# A two-helix minibinder against a bacterial methyltransferase

The target, a class I SAM-dependent methyltransferase from Pseudomonas aeruginosa: MTATEQIMALLERWDRQQEGYIRQREERYEAMFQLLEDLFGRDGRFTAIDAACGPGSLGRRLLERFPAARVVALDADVMLLEIARTALAGFAERVRVVECDLTDPGWTERVAEARESLAGERPAALLSSTALHWLSPAELAGFYAQAGELLAPGGVLLNADHMRYYRRWLGLADLSLTP

The starting binder, 66 residues long: SELQEAIKEFEEAMEEFFEWEEKFEKAKEEGSPDEDEIFAALAVRHDKTNVAMKKLLKVYKEYQQQ

A model of the two together, with the target as the first chain:
């Protein structure tokens, strides 16, 4: 088998095998975005944090869905951020991509600086699709405390991984639980 | 070779993704309370596999031009 044949076979296998994951991810994002639409309206002007944004897929989808929204996207992985900056390039006036480790207590200052350069209001939402599961219990507690002080009154913290269950179990009744 | 290393890295990332996909499908079938944590781990592997794929394609393009 030539190198070309081997590479093509791997790419075809990957394309097929990732389809199930992509479908699951899209369902979870849609649940999150329906919640945001219920809170702020499709045309609402709000600022959201995409915590541990990875390649920027969540933030990009949010900016596409909410034309007046702004995003501050954070990740510690420089390689993922390079991809995110490319994916988000079309939204340059409404997004900032920031290299930041969520275990570093300075992350809130980094968000504030990015938000000011967007002329954004205090964040009304903090969103995560994957990374909060990697924090230790102590790190997670510290992160939640800082997020609570960073978010505007009535702001929400949403974990996209759990949004399917929220729609089935609780609906949207108690969205103001953040400080 | 740099090309063979990139191929191996992509294959290994894919295999790790498939292992977590199997765990996720099992967690869904069993109604496991760990389903969301397993999905998060799967999402990380998806991101890492796409990074490995882009690196492979870059190395392959350079290889073809020699």
């Amino acid at each position: 088998m030539t190198a070309t044949e081997q590479i093509m076979a791997l790419l075809e296998r990957w394309d097929r095998q990732q389809e199930g994951y992509i479908r699951q991810r899209e369902e979870r994002y849609e649940a999150m975005f329906q919640l945001l639409e219920d809170l702020f309206g499709r045309d609402g002007r709000f600022t959201a944090i995409d915590a541990a944004c990875g390649p920027g897929s969540l933030g990009r989808r949010l900016l596409e869905r909410f034309p007046a929204a702004r995003v501050v996207a954070l990740d510690a992985d420089v390689m993922l951020l390079e991809i995110a900056r490319t994916a988000l390039a079309g939204f340059a006036e409404r997004v900032r991509v920031v290299e930041c480790d969520l275990t570093d207590p300075g992350w809130t200052e980094r968000v504030a600086e990015a938000r000011e350069s967007l002329a954004g209001e205090r964040p009304a939402a903090l969103l995560s699709s994957t990374a909060l599961h990697w924090l230790s219990p102590a790190e997670l507690a510290g992160f939640y405390a800082q997020a609570g002080e960073l978010l505007a009154p009535g702001g929400v913290l949403l974990n996209a991984d759990h949004m399917r269950y929220y729609r089935r179990w609780l609906g949207l009744a108690d969205l103001s639980l953040t400080p | 070779s740099e090309l063979q290393e990139a191929i191996k890295e992509f294959e290994e990332a894919m295999e790790e993704f498939f292992e977590w996909e199997e765990k996720f499908e099992k967690a869904k079938e069993e109604g496991s309370p760990d389903e969301d944590e397993i999905f998060a781990a799967l999402a990380v592997r998806h991101d890492k596999t796409n990074v490995a794929m882009k690196k492979l394609l870059k190395v392959y393009k350079e290889y073809q031009q020699q």

The site is largely helical. Target I7, L10, L11, W14 and Y21 form a hydrophobic stretch bordered by R13, Q17, Q18, Q24 and R28. The binder's second helix also faces target T130, H133, W134 and the region from M79 to I83. All structures and binding outcomes here are predictions from modeled complexes, not measurements.

## Step 1: E35->K + D47->M

Binder E35 forms a salt bridge with target R28, and binder D47 rests against target P55. The pair is predicted to be a large regression from the starting design, and the model cannot place the variant reliably. Lysine may repel R28, but the methionine could also be responsible.

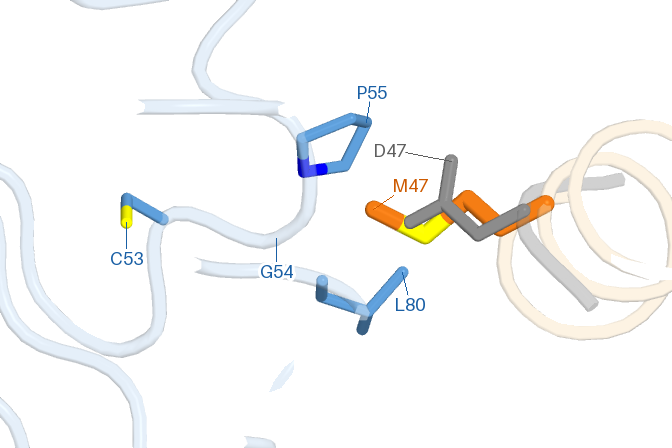
D47->M laid onto the earlier pose near target P55 and L80, with the old side chain gray, the new one orange and target residues blue. Only one of the repeated predictions is pictured each time, with dashes for its possible hydrogen bonds; the description keeps to bonds found in a majority of the models.

## Step 2: E37->L + R45->H

Binder E37 lies against target H133, while binder R45 grazes target W134. These substitutions leave predicted affinity about unchanged and are not kept. Neither new side chain holds a steady target contact, suggesting that the old ones contribute little.

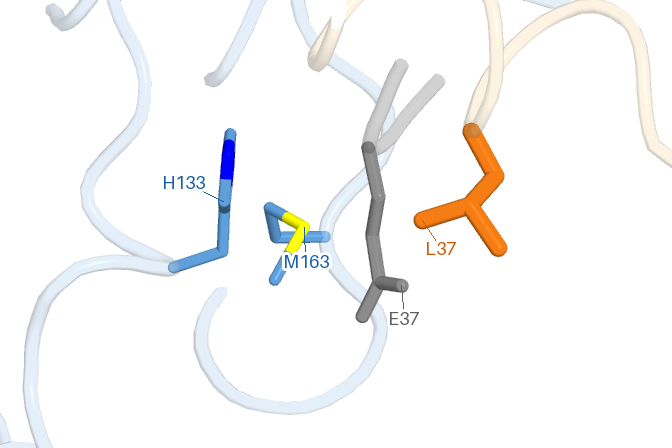
E37->L with target H133 and M163.

## Step 3: F39->Y + A40->K

Binder F39 nestles among target Y21, Q24, R25 and R28, and binder A40 meets target T130 and H133. The variant is likely looser in the model, and is dropped. Y39 retains only Y21, K40 finds no lasting partner, and binder D36 loses its salt bridge to target R28. Weaker anchoring in this region may outweigh new contacts around target L80.

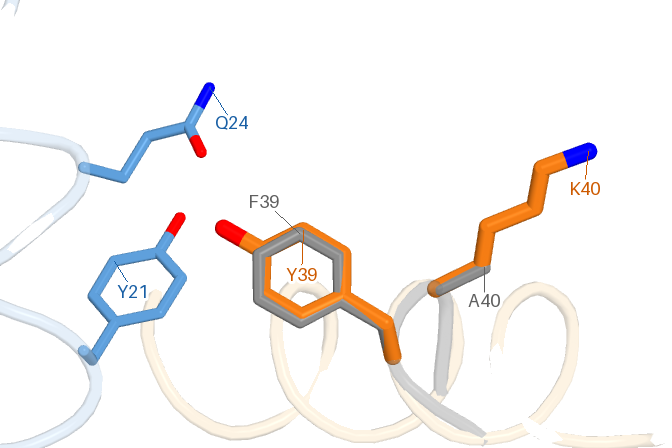
F39->Y + A40->K with target Y21 and Q24, the old binder laid onto the new pose.

## Step 4: I7->V + E37->Q

Binder I7 touches target Q6 and I7, and binder E37 touches target H133. The prediction is probably a neutral change, so the starting design stays. Valine gives up Q6 but still reaches target I7, perhaps the contact that matters more. Q37 only brushes target H162.

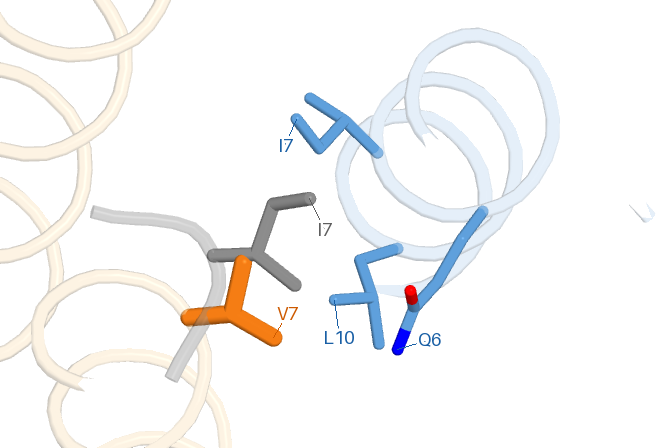
I7->V with target Q6, I7 and L10.

## Step 5: F10->N + A43->G

Binder F10 sits among target L10, L11 and W14, and binder A43 meets target Y21 and T130. This is a large predicted regression, with no dependable binding arrangement. Asparagine puts a small polar group against a hydrophobic surface, while glycine removes a methyl group and tends to destabilize helices. Either could explain the loss.

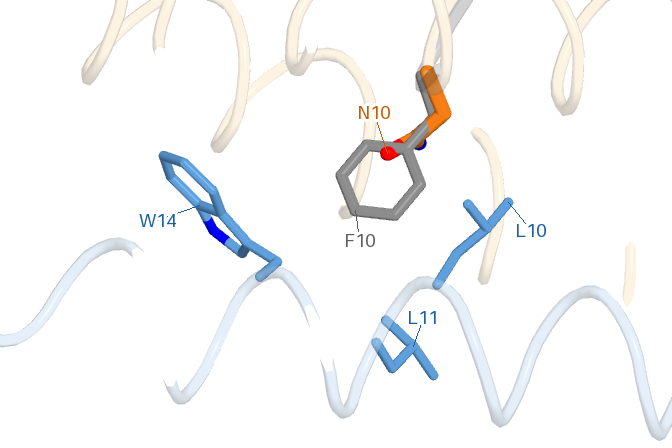
F10->N laid onto the earlier pose, with target L10, L11 and W14.

## Step 6: M14->K + A40->E + L42->R

Binder M14 covers target L10, R13 and W14, binder A40 meets target T130 and H133, and binder L42 leans on target Y21. Together the substitutions keep computed affinity about level, and none is retained.

K14 still touches W14 and hydrogen-bonds to target Q17, but approaches the like charge of R13. R42 keeps Y21 and hydrogen-bonds to target Q24. E40 makes only glancing contacts, and binder F10 loses target L10 and L11. The polar gains may offset the lost packing.

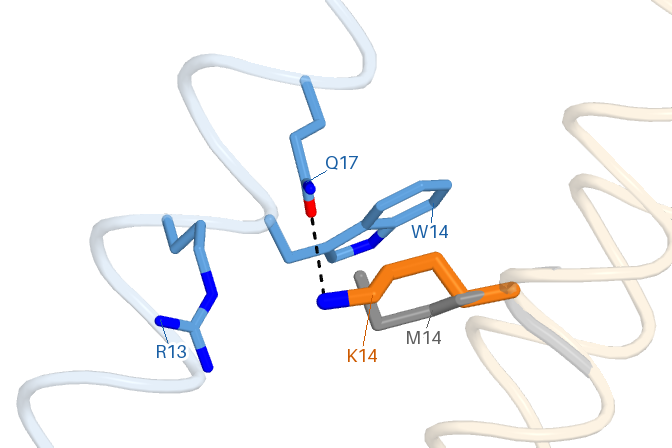
M14->K with target R13, W14 and Q17, the old binder laid onto the new pose.

## Step 7: E37->M + V51->G + L56->I

Binder E37, V51 and L56 touch target H133, M79 and I7, respectively. The variant is expected to bind far more loosely, and the model settles on no trustworthy pose. Position 37 has tolerated other residues, so suspicion falls on the glycine, which strips away a hydrophobic side chain, or on isoleucine's different branching.

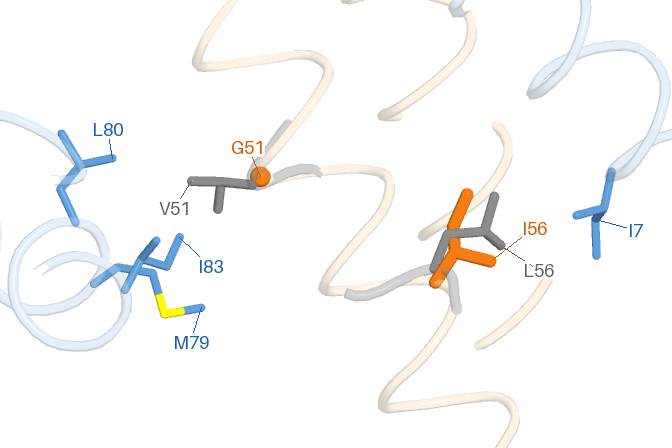
V51->G + L56->I laid onto the earlier pose, with target I7, M79, L80 and I83.

## Step 8: E37->A

Binder E37, which borders target H133, now changes alone. The modeled effect is probably neutral, and the substitution is not kept. Alanine scarcely reaches H133, so the glutamate appears dispensable.

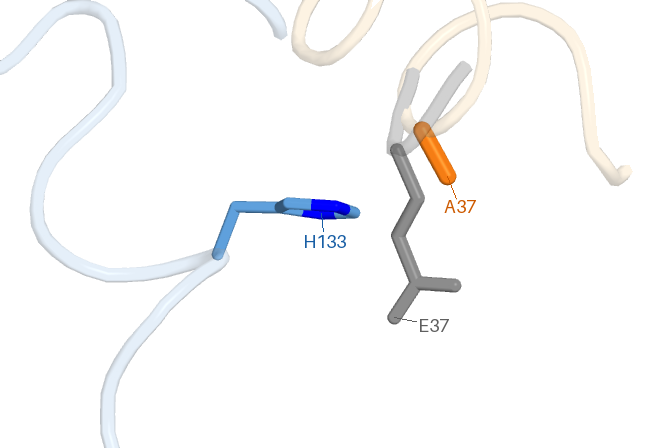
E37->A with target H133.

## Step 9: F18->I + K54->F

Binder F18 contacts target R13, W14 and Q17, while binder K54 just skims target I83. The pair is a predicted improvement and becomes the best design so far.

I18 keeps only Q17, but F54 spreads across target M79, E82 and I83. Binder D47 and V51 also gain target L80, and binder A40 gains target W134. An aromatic ring plausibly suits the largely hydrophobic patch better than lysine does, although the two substitutions are not tested separately.

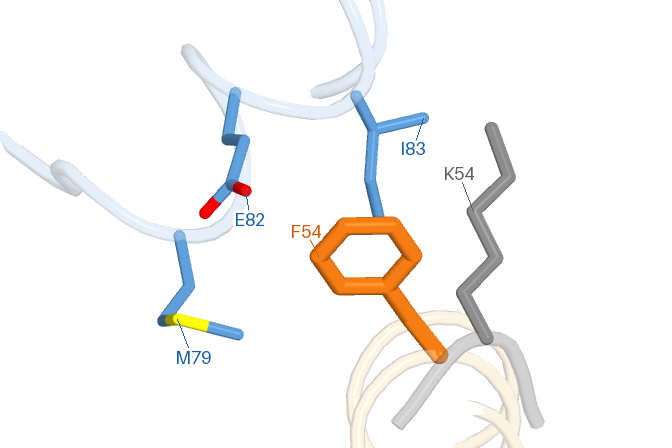
K54->F with target M79, E82 and I83.

## Step 10: V51->A

Binder V51 now fits against target M79 and L80. Trimming it to alanine sharply lowers predicted affinity, so valine stays. The pose shifts: A51 meets target W134 instead, and binder F17 loses target W14 and Q18. Valine's bulk seems to hold the binder in register, consistent with the result for the glycine-containing variant of step 7.

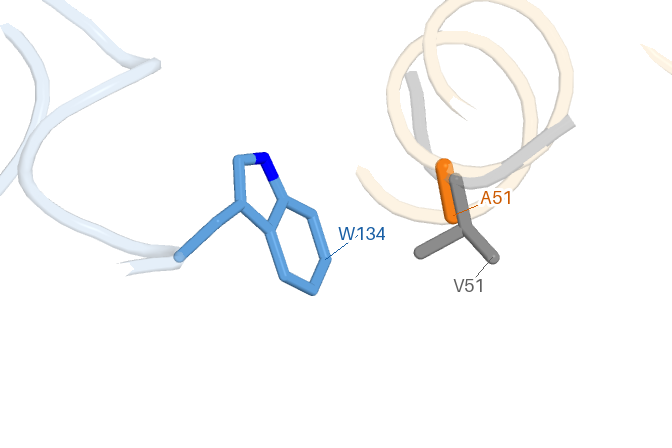
V51->A with target W134, the old binder laid onto the new pose.

## Step 11: F39->Q + A43->D + N50->V

Binder F39 lies among target Y21, Q24, R25 and R28, binder A43 touches target Y21 and T130, and binder N50 hydrogen-bonds to target W14. The model rates the variant likely tighter, and all three substitutions carry forward.

Q39 hydrogen-bonds to R28. D43 hydrogen-bonds to Y21 and T130 and forms a salt bridge with R28, despite the like charge of target D161 nearby. V50 trades the bond to W14 for contact with target I83. The gain may come from this polar network, the new hydrophobic contact or both.

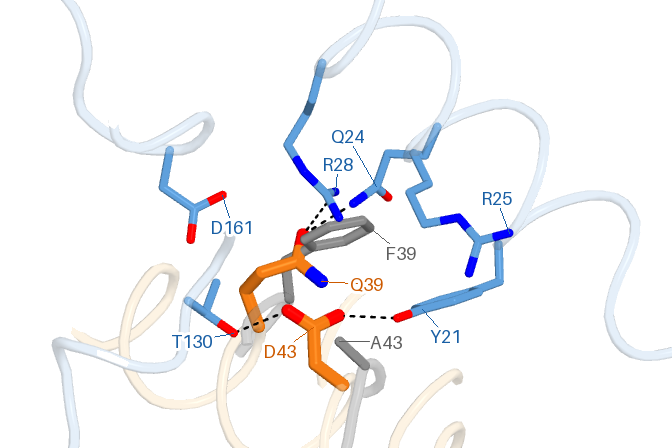
F39->Q + A43->D with target Y21, R28, T130 and D161.

## Step 12: I7->E + F54->K + Y63->H

Binder I7 touches target Q6 and I7, binder F54 rests on target E82 and I83, and binder Y63 lightly contacts target A3. The prediction is probably a far worse binder, with no reliable pose, and the variant is discarded. Placing charges at two hydrophobic contacts is a plausible cause. However, earlier designs dock with K54, so that reversal alone may not explain it.

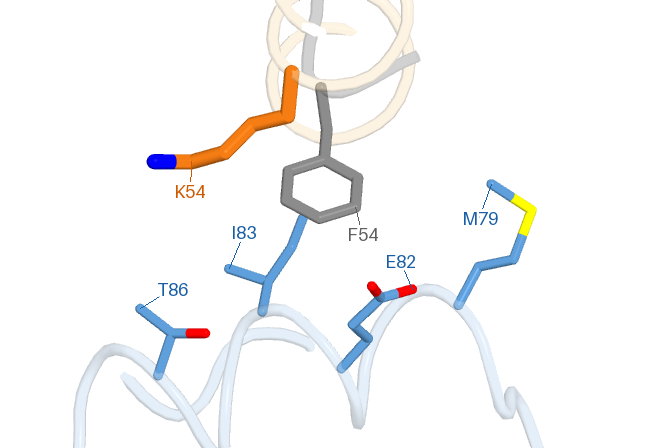
F54->K with target M79, E82 and I83.

## Step 13: I18->V + D47->R + K55->N

Binder I18, D47 and K55 touch target Q17, L80 and M79, respectively. The set is a predicted regression from the best design so far and is dropped.

V18 keeps Q17. R47 forms a salt bridge with target D75 and a hydrogen bond to the backbone of target A52. Yet N55 nearly loses M79, binder A40 loses target W134, and binder V50 loses target I83. The new polar bonds apparently fail to repay that packing.

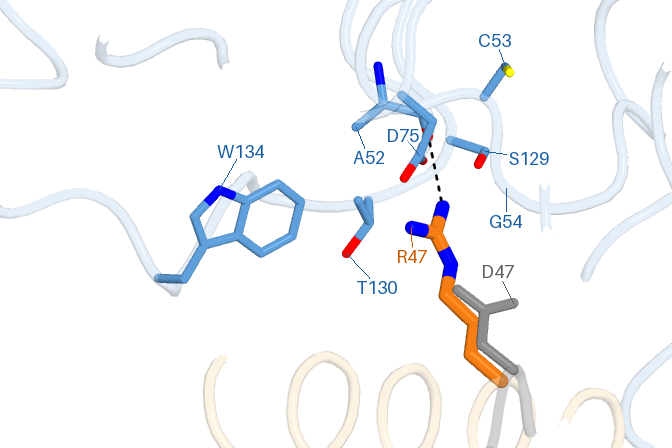
D47->R with target A52, D75 and W134.

## Step 14: V51->Y

Binder V51 sits against target M79 and L80. Enlarging it to tyrosine lowers predicted affinity, and valine again stays. Y51 reaches M79 and target I83 but no longer L80, while binder F54 loses target E82. With alanine also disfavored, this position appears to need an intermediate size.

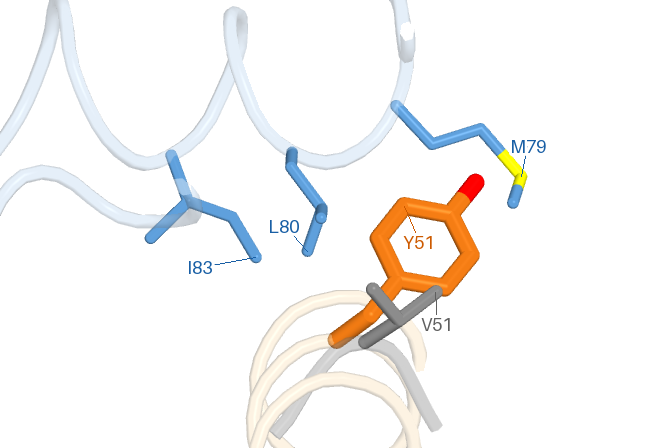
V51->Y with target M79, L80 and I83.

## Step 15: T49->V

Binder T49 lies against target W14. The variant is likely tighter according to the model, and it is kept. V49 touches the same residue, so the contacts alone do not explain the gain. Valine resembles threonine in shape but has a methyl in place of the hydroxyl, which may cost less to bury beside an indole ring.

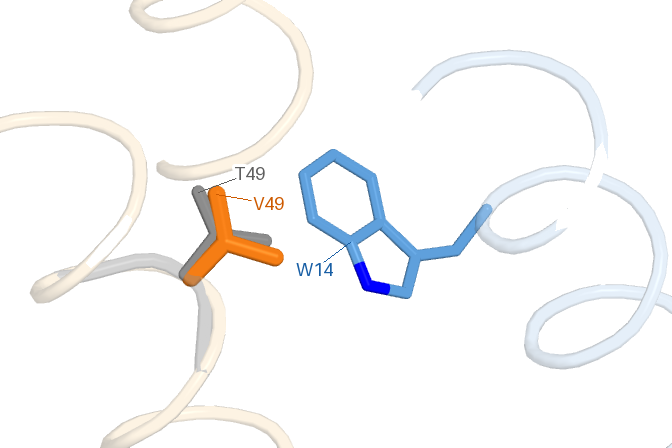
T49->V with target W14.

## What this target wants from a binder

The overall best design carries F18->I + F39->Q + A43->D + T49->V + N50->V + K54->F. It is predicted to bind far better than the start, with a confidently modeled interface.

Its sequence: SELQEAIKEFEEAMEEFIEWEEKFEKAKEEGSPDEDEIQAALDVRHDKVVVAMFKLLKVYKEYQQQ

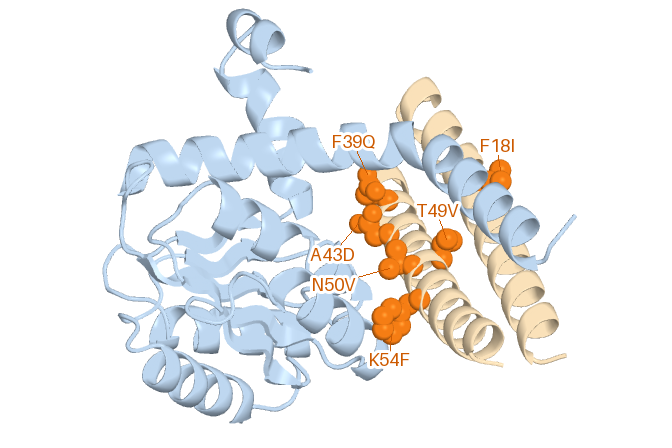
The final complex, with the target pale blue, the binder pale orange and side chains that differ from the start as orange spheres.

The predictions favor hydrophobic cover for two target surfaces. Binder I7, F10, M14, F17, V49, M53 and L56 cover the stretch from target I7 to W14. Binder V50, V51 and F54 cover target M79, L80 and I83. The evidence is clearest for valine at 49 and 51, where single substitutions isolate the effect.

Between these surfaces, the models favor polar partners: binder Q39 for target R28, and binder D43 for target Y21 and T130, though their individual contributions are unresolved. Binder position 37 appears permissive.

The predictions argue against shrinking or greatly enlarging binder V51. More tentatively, because the substitutions come in groups, they disfavor polar or charged residues at binder positions 7, 10 and 54, glycine at these helical contacts, and a salt bridge gained at the expense of hydrophobic packing.